Interviewer: The target is a DUF4326 domain-containing protein from Actinomycetes, possibly just one domain of it: MTRRLLPPPPPPRETKRIQLSRALGFRKQAGVVVVTRSTRWGNPWRVVPVRDPNFPLGDAADVLHVNGDRSMGRFPRFSTVPETGASYWAVRAFERDLTQEFIDDVYEHLHGKDLACWCPLSTPTVPFYCHADVLLRLARG

The starting binder is a nanobody, numbered sequentially along its chain: QVQLQESGGGLVQAGGSLRLSCAVSGITFNPDITYWYRQAPGKQRELVAIIALNGIAAYADSAKGRFTISRDNTKNTVYLQMDNLKPEDTAVYYCNAFVDFRHYWGQGTQVTVSS

The two are predicted to dock like this:
Amino acid sequence: MTRRLLPPPPPPRETKRIQLSRALGFRKQAGVVVVTRSTRWGNPWRVVPVRDPNFPLGDAADVLHVNGDRSMGRFPRFSTVPETGASYWAVRAFERDLTQEFIDDVYEHLHGKDLACWCPLSTPTVPFYCHADVLLRLARG
Amino acid sequence: QVQLQESGGGLVQAGGSLRLSCAVSGITFNPDITYWYRQAPGKQRELVAIIALNGIAAYADSAKGRFTISRDNTKNTVYLQMDNLKPEDTAVYYCNAFVDFRHYWGQGTQVTVSS
């Protein structure tokens, strides 16, 4: 009996992603965990905006690894077809690189927490996929 | 090794039609994204159309209403149907496939539209 730990309770169903802001008066609420690239929770695949007239609206992005020499190339920065967009593939690379050890750490440390990053929130007409959305799902179990 | 081969180019009079094909070999699955680009002499390469694995497509403004991208996953082939062709559509057309987090390029097929 004494050696068996109870599982943690499931997180509140409505944990969410919060967008960080530098705007005057912005305040991060208590209990929110920052998951930006500077933290252990960050996505090492960067979405780097670039102007390219060959893309819709002249708006593209390169997807690059923080270690330098690795690149997935260039994508539309925003798209009505999310699976063609840069943020989608940066997050898919994040998911590909997950280890079981990291997944366990996410559950242990982020369970029940709202997560904050710089990425834009999705709108009804412009989806934005972020690694924090992956972390939210992993933290729920 | 992933290889792409374009075909279906050629000479056509203005108002005519061509269907380009991009066949992918060296893998047993379909690319997550396939692109059609074109490059006219002295111009930068420009995006024409994109298709995702699920078949949803998007088009550059110059292609909308005249070009249709489609895919046949059983043949691992993507098509670009080009209708109402104009002399300004003259270019080398390239396919690009995004597979296993990398982009691969075909060698291109020439499309020439005479007036």
């Amino acid at each position: 009996m004494t050696r068996r730990l109870l599982p943690p309770p499931p997180p509140p169903r409505e944990t969410k992603r919060i967008q960080l802001s530098r705007a005057l008066g912005f305040r991060k609420q208590a209990g929110v965990v920052v998951v930006t690239r500077s933290t252990r929770w960050g996505n090492p695949w960067r979405v780097v905006p670039v102007r390219d007239p060959n893309f819709p609206l002249g708006d593209a992005a390169d997807v690059l690894h923080v270690n330098g020499d690795r690149s997935m190339g260039r994508f539309p920065r925003f798209s009505t077809v999310p699976e063609t967009g840069a943020s989608y593939w940066a997050v898919r690379a994040f998911e590909r690189d997950l280890t079981q050890e990291f997944i366990d750490d996410v559950y242990e440390h982020l369970h029940g927490k709202d997560l904050a990053c710089w990425c834009p929130l999705s709108t009804p007409t412009v989806p934005f996929y972020c690694h924090a959305d992956v972390l939210l799902r992993l933290a729920r179990g | 090794q992933v290889q792409l081969q374009e075909s279906g180019g050629g000479l056509v009079q203005a108002g005519g039609s061509l269907r380009l094909s991009c066949a992918v070999s060296g893998i047993t699955f379909n690319p997550d994204i396939t692109y059609w680009y074109r490059q006219a002499p002295g111009k930068q390469r420009e995006l024409v159309a994109i298709i995702a694995l699920n078949g949803i497509a998007a088009y550059a403004d110059s292609a909308k209403g005249r070009f249709t991208i489609s895919r046949d996953n059983t043949k691992n082939t993507v098509y670009l149907q080009m209708d109402n062709l104009k002399p300004e559509d003259t270019a080398v057309y390239y396919c690009n496939a995004f597979v296993d987090f990398r982009h691969y390029w075909g060698q291109g097929t020439q499309v020439t539209v005479s007036s």

How does it sit?

Designer: Every structure and outcome here is a computed prediction, not a measurement. In the binder's CDR3, Phe98 and Phe101 lie against the target's Met72 and Trp89, and His103 hydrogen-bonds to the backbone of Met72. CDR1 also meets Trp89, CDR2 reaches target Pro76, Val81 and Thr84, and the framework touches the target loop at Asn54 and Phe55.

Interviewer: Binder Phe29, in CDR1, has no steady target contact. Does F29S tighten or loosen predicted binding?

Designer: It tightens it, and this variant becomes the current lead. Ser29 makes no steady contact either, but binder Tyr35 now meets target Pro76, and binder Arg45 rests against target Asn54. Any benefit is probably indirect, perhaps through how the loop settles.

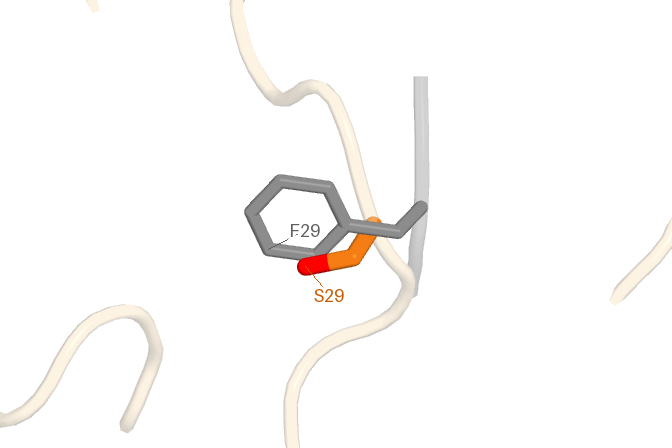
F29S, with the old side chain gray and the new one orange; target residues, blue in these close-ups, are too distant to appear. Only one of the repeated predictions is pictured each time, with dashes for its possible hydrogen bonds; the text goes by what most predictions agree on, which may be fewer bonds.

Interviewer: Binder Asp32, also in CDR1, leans on target Trp89. Is D32E predicted to bind more strongly?

Designer: No, it appears to bind more weakly, so Asp32 stays. Glutamate keeps the charge and still touches Trp89, so the contacts don't explain the loss. Its extra length may be awkward there.

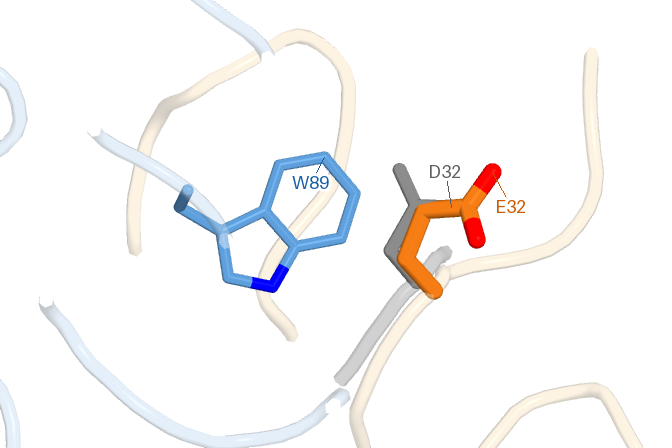
D32E beside target Trp89.

Interviewer: Binder Phe98 touches target Met72, Phe75 and Trp89, while Phe101 touches Met72, Trp89, Arg92, Ala93 and Arg96. Which way does modelled binding move with F98Y and F101L together?

Designer: Sharply downward, with no reliable placement of the binder. One mutation adds a hydroxyl and the other removes an aromatic ring, but this pair alone can't tell us which matters.

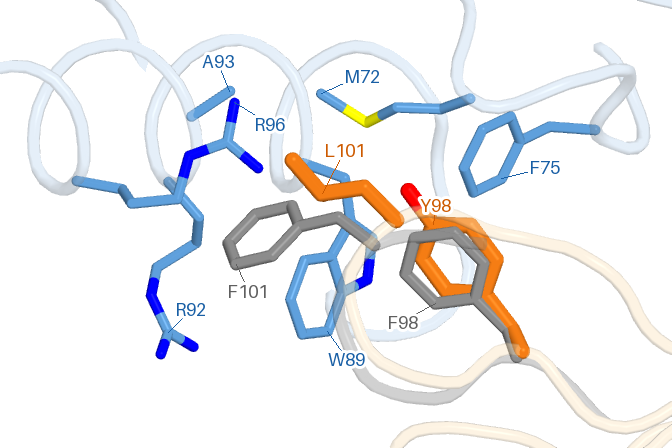
F98Y and F101L with target Met72, Phe75, Trp89, Arg92, Ala93 and Arg96.

Interviewer: Can I order F98Y alone, beside Met72, Phe75 and Trp89, without worrying about losing binding?

Designer: No, predicted binding drops steeply, and again no convincing arrangement emerges. Those target side chains form a greasy patch that seems fitted to phenylalanine. Tyrosine's hydroxyl may crowd it, or be buried without a hydrogen-bond partner.

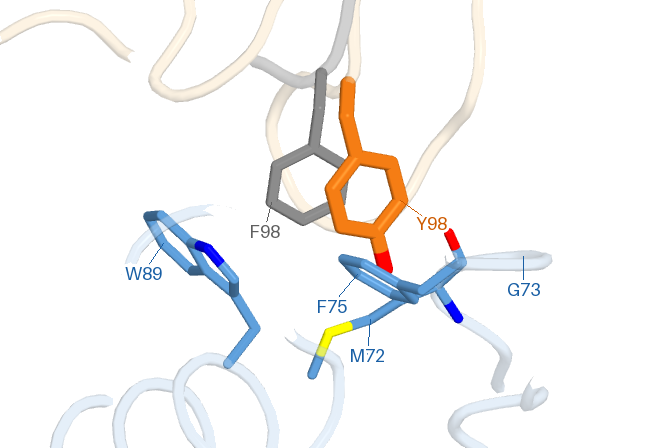
F98Y among target Met72, Gly73, Phe75 and Trp89.

Interviewer: In the current lead, binder His103 rests on target Gly73 and Phe75. What's H103F likely to do to binding?

Designer: Enhance it, according to the prediction, so it joins F29S in the current lead. Phe103 keeps both contacts and also reaches target Arg74. A larger, less polar ring plausibly covers this strand better, especially where glycine leaves the backbone exposed.

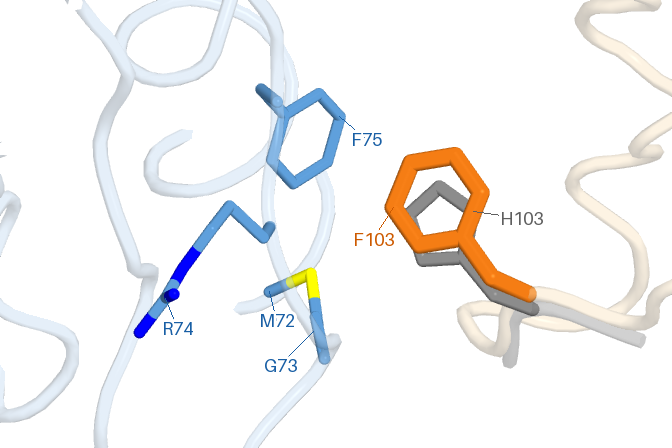
H103F along target Met72, Gly73, Arg74 and Phe75.

Interviewer: Binder Ile50, in CDR2, now touches target Thr84, and Phe98 sits against Met72, Phe75 and Trp89. With I50P and F98I, is modelled binding tightened or loosened?

Designer: Greatly loosened, with no dependable fit. Proline removes a backbone hydrogen-bond donor and could distort the binder's strand, while isoleucine lacks phenylalanine's flat face. Either could be responsible.

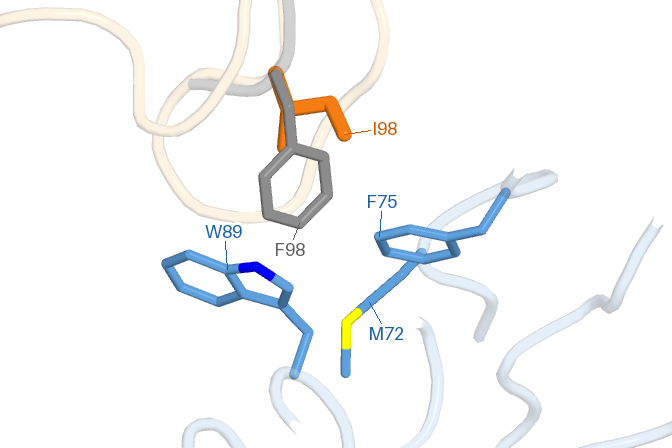
F98I with target Met72, Phe75 and Trp89.

Interviewer: Binder Ile33, in CDR1, contacts target Phe75, Thr84 and Trp89, sharing the aromatic ones with Phe98. Is a variant with I33L and F98Y predicted to bind more strongly?

Designer: No, far more weakly, and the binder sits differently. Leu33 touches target Met72, Phe75 and Trp89, while Tyr98 moves to Ser71, Gly73 and Arg74. That fits the idea that tyrosine is unwelcome in the greasy patch, though leucine's own effect remains unknown.

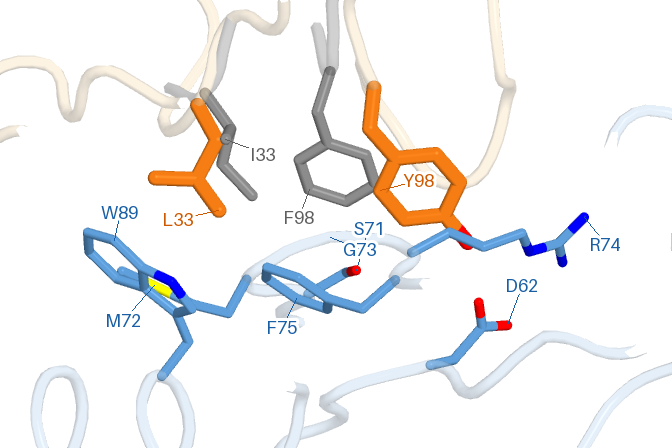
F98Y and I33L near target Ser71, Met72, Gly73, Arg74, Phe75 and Trp89.

Interviewer: Binder Phe101 lies between target Met72 and the helix bearing Trp89, Arg92, Ala93 and Arg96. Where does computed binding go with F101L alone?

Designer: A long way down, and the binder's position becomes uncertain. Leucine is hydrophobic too, but it probably can't span that surface as a flat ring does.

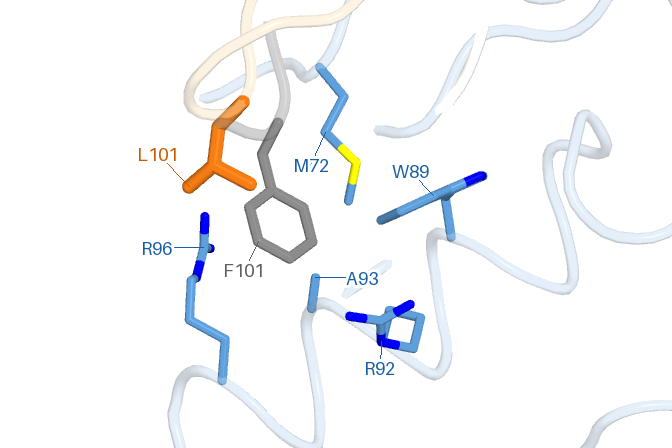
F101L with target Met72, Trp89, Arg92, Ala93 and Arg96.

Interviewer: Could I order F101I, facing the same methionine and helix, and expect to keep binding?

Designer: No, expect a large loss, with no trustworthy model of the complex. Isoleucine branches close to the backbone and, like leucine, has no aromatic face to offer the tryptophan and arginines.

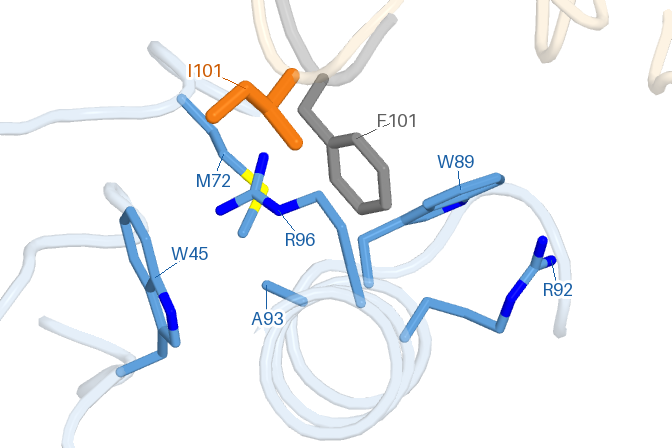
F101I near target Trp45, Met72, Trp89, Arg92, Ala93 and Arg96.

Interviewer: What's F101Y likely to do to binding at that site?

Designer: Diminish it severely, in the prediction, and the binder again finds no clear seat. So a ring alone isn't enough. The site may have no room for a hydroxyl, or no way to compensate for stripping away its water.

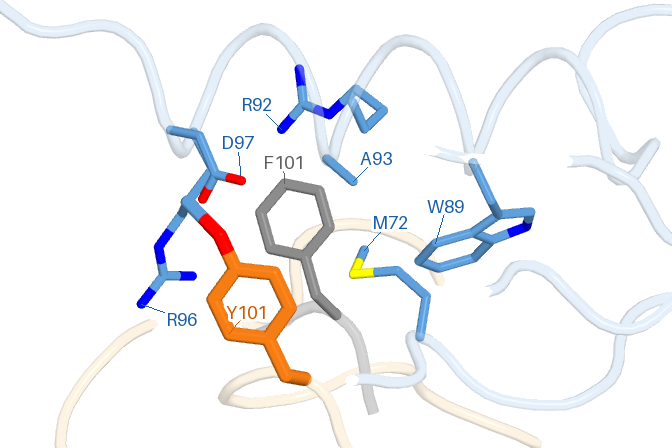
F101Y near target Met72, Trp89, Arg92, Ala93, Arg96 and Asp97.

Interviewer: Take I33W with F101L, changing the binder's contacts with Phe75, Thr84 and Trp89 and with Met72 and the helix. Is predicted binding tighter or looser?

Designer: Much looser, without a credible placement. F101L already does that on its own, so we learn only that a bulky tryptophan at 33 doesn't rescue it.

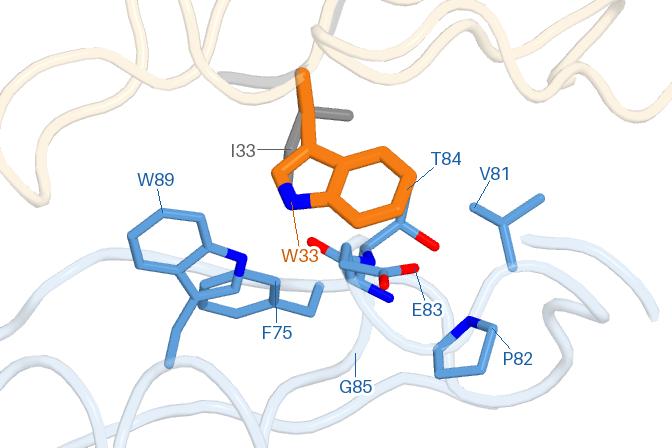
I33W near target Phe75, Val81, Glu83, Thr84 and Trp89.

Interviewer: Binder Tyr35, at the end of CDR1, rests against target Pro76. Is Y35P expected to bind more strongly?

Designer: No, far more weakly, and the complex is poorly defined. Proline gives up the aromatic ring and may also disturb the binder's strand. This variant can't separate those effects.

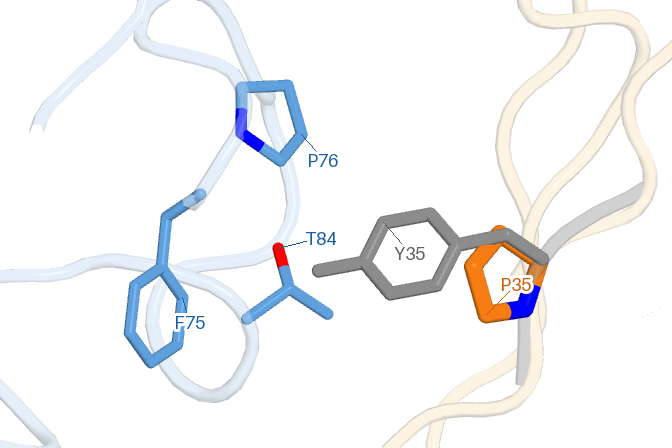
Y35P beside target Phe75, Pro76 and Thr84.

Interviewer: Back at binder Ile33, against Phe75, Thr84 and Trp89, which direction does modelled binding take with I33K?

Designer: Steeply downward, with no reliable arrangement. Lysine probably brings a charge into a largely nonpolar contact, where shedding water is costly.

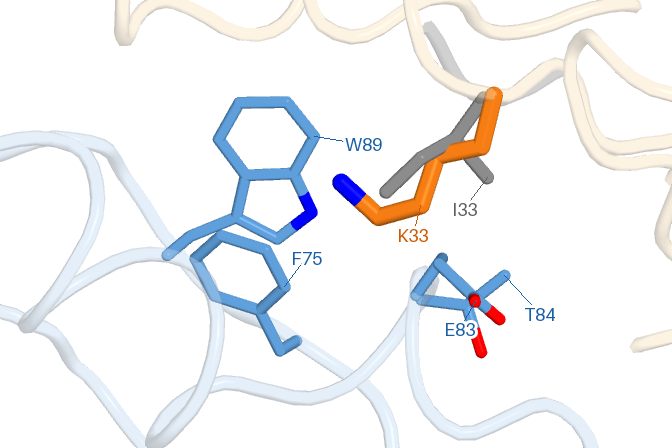
I33K near target Phe75, Glu83, Thr84 and Trp89.

Interviewer: Binder Thr34, in CDR1, has no steady target contact, and Ala58, in CDR2, only grazes target Thr80 and Val81. Can I order T34V with A58K without fear of losing binding?

Designer: Yes, binding is predicted to improve, and both join the current lead. Val34 still has no steady contact, while Lys58 lies against Val81. Binder Tyr35 trades target Pro76 for Phe55 and a hydrogen bond to the backbone of Arg74. Binder Gln44 leaves target Pro53 and hydrogen-bonds to Asn54, and binder Leu47 loses target Pro56. Lysine's long hydrocarbon stem may cover Val81, and valine may steady the binder's strand, but neither can take the credit alone.

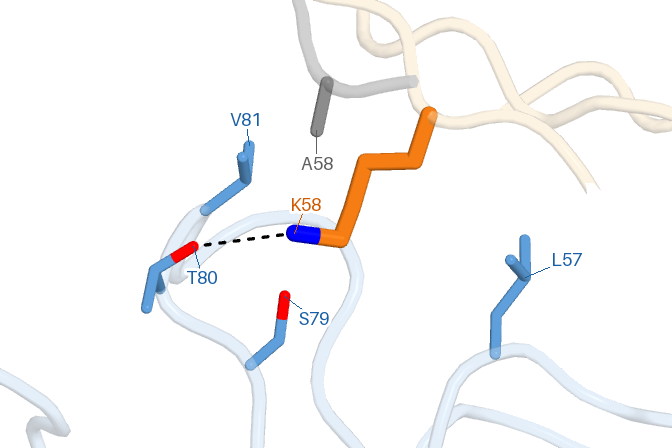
A58K near target Leu57, Ser79, Thr80 and Val81.

Interviewer: What's F101R likely to do, where the binder's ring meets Met72, Trp89, Arg92, Ala93 and Arg96?

Designer: Greatly diminish predicted binding, leaving no convincing fit. Arginine puts a positive charge near two target arginines, which may repel it. Since leucine, isoleucine and tyrosine also fare badly, losing phenylalanine's particular shape could be reason enough.

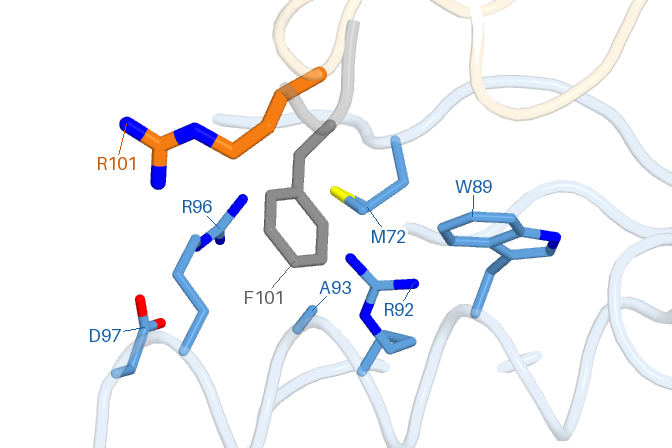
F101R near target Met72, Trp89, Arg92, Ala93, Arg96 and Asp97.

Interviewer: Binder Asp32 still leans on target Trp89. Does D32S tighten or loosen modelled binding?

Designer: Seemingly neither, so the current lead keeps aspartate. Serine also touches Trp89. Taken with the glutamate result, this suggests that a short side chain matters more here than a negative charge.

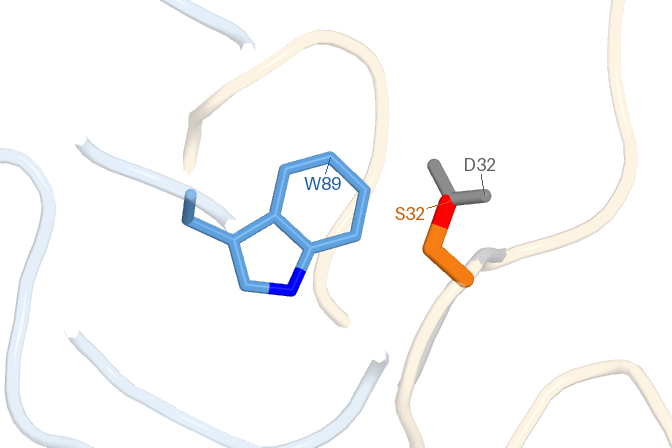
D32S beside target Trp89.

Interviewer: Which design comes out best overall?

Designer: The one carrying F29S, T34V, A58K and H103F. It is predicted to bind far better than the start, with a confidently modelled interface: QVQLQESGGGLVQAGGSLRLSCAVSGITSNPDIVYWYRQAPGKQRELVAIIALNGIAKYADSAKGRFTISRDNTKNTVYLQMDNLKPEDTAVYYCNAFVDFRFYWGQGTQVTVSS

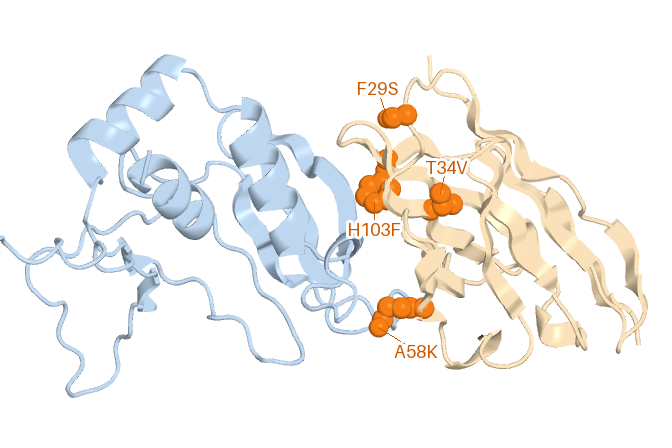
The final complex, with the target pale blue, the binder pale orange and side chains that differ from the start as orange spheres.

Interviewer: What does this target want from a binder?

Designer: The predictions favor a hydrophobic core around the target's Met72, Phe75 and Trp89, supplied by the binder's Ile33, Phe98 and Phe101. They favor another phenylalanine at 103 over the target strand, and a short residue at 32 beside Trp89.

Around that core, they favor keeping Tyr35, which meets target Phe55 and the backbone of Arg74. Binder Gln44, Glu46 and Leu47 hold target Asn54, Leu47 through a backbone hydrogen bond. Binder Ile50 covers target Leu57 and Pro76, while Ile56 and Lys58 cover Val81. Ser29 seems to help indirectly, and Val34 and Lys58 are supported only as a pair.

They argue against tyrosine at 98 or 101, leucine, isoleucine or arginine at 101, lysine at 33, glutamate at 32 and proline at 35. At the two central phenylalanines, even one added hydroxyl is predicted to cost a great deal of binding.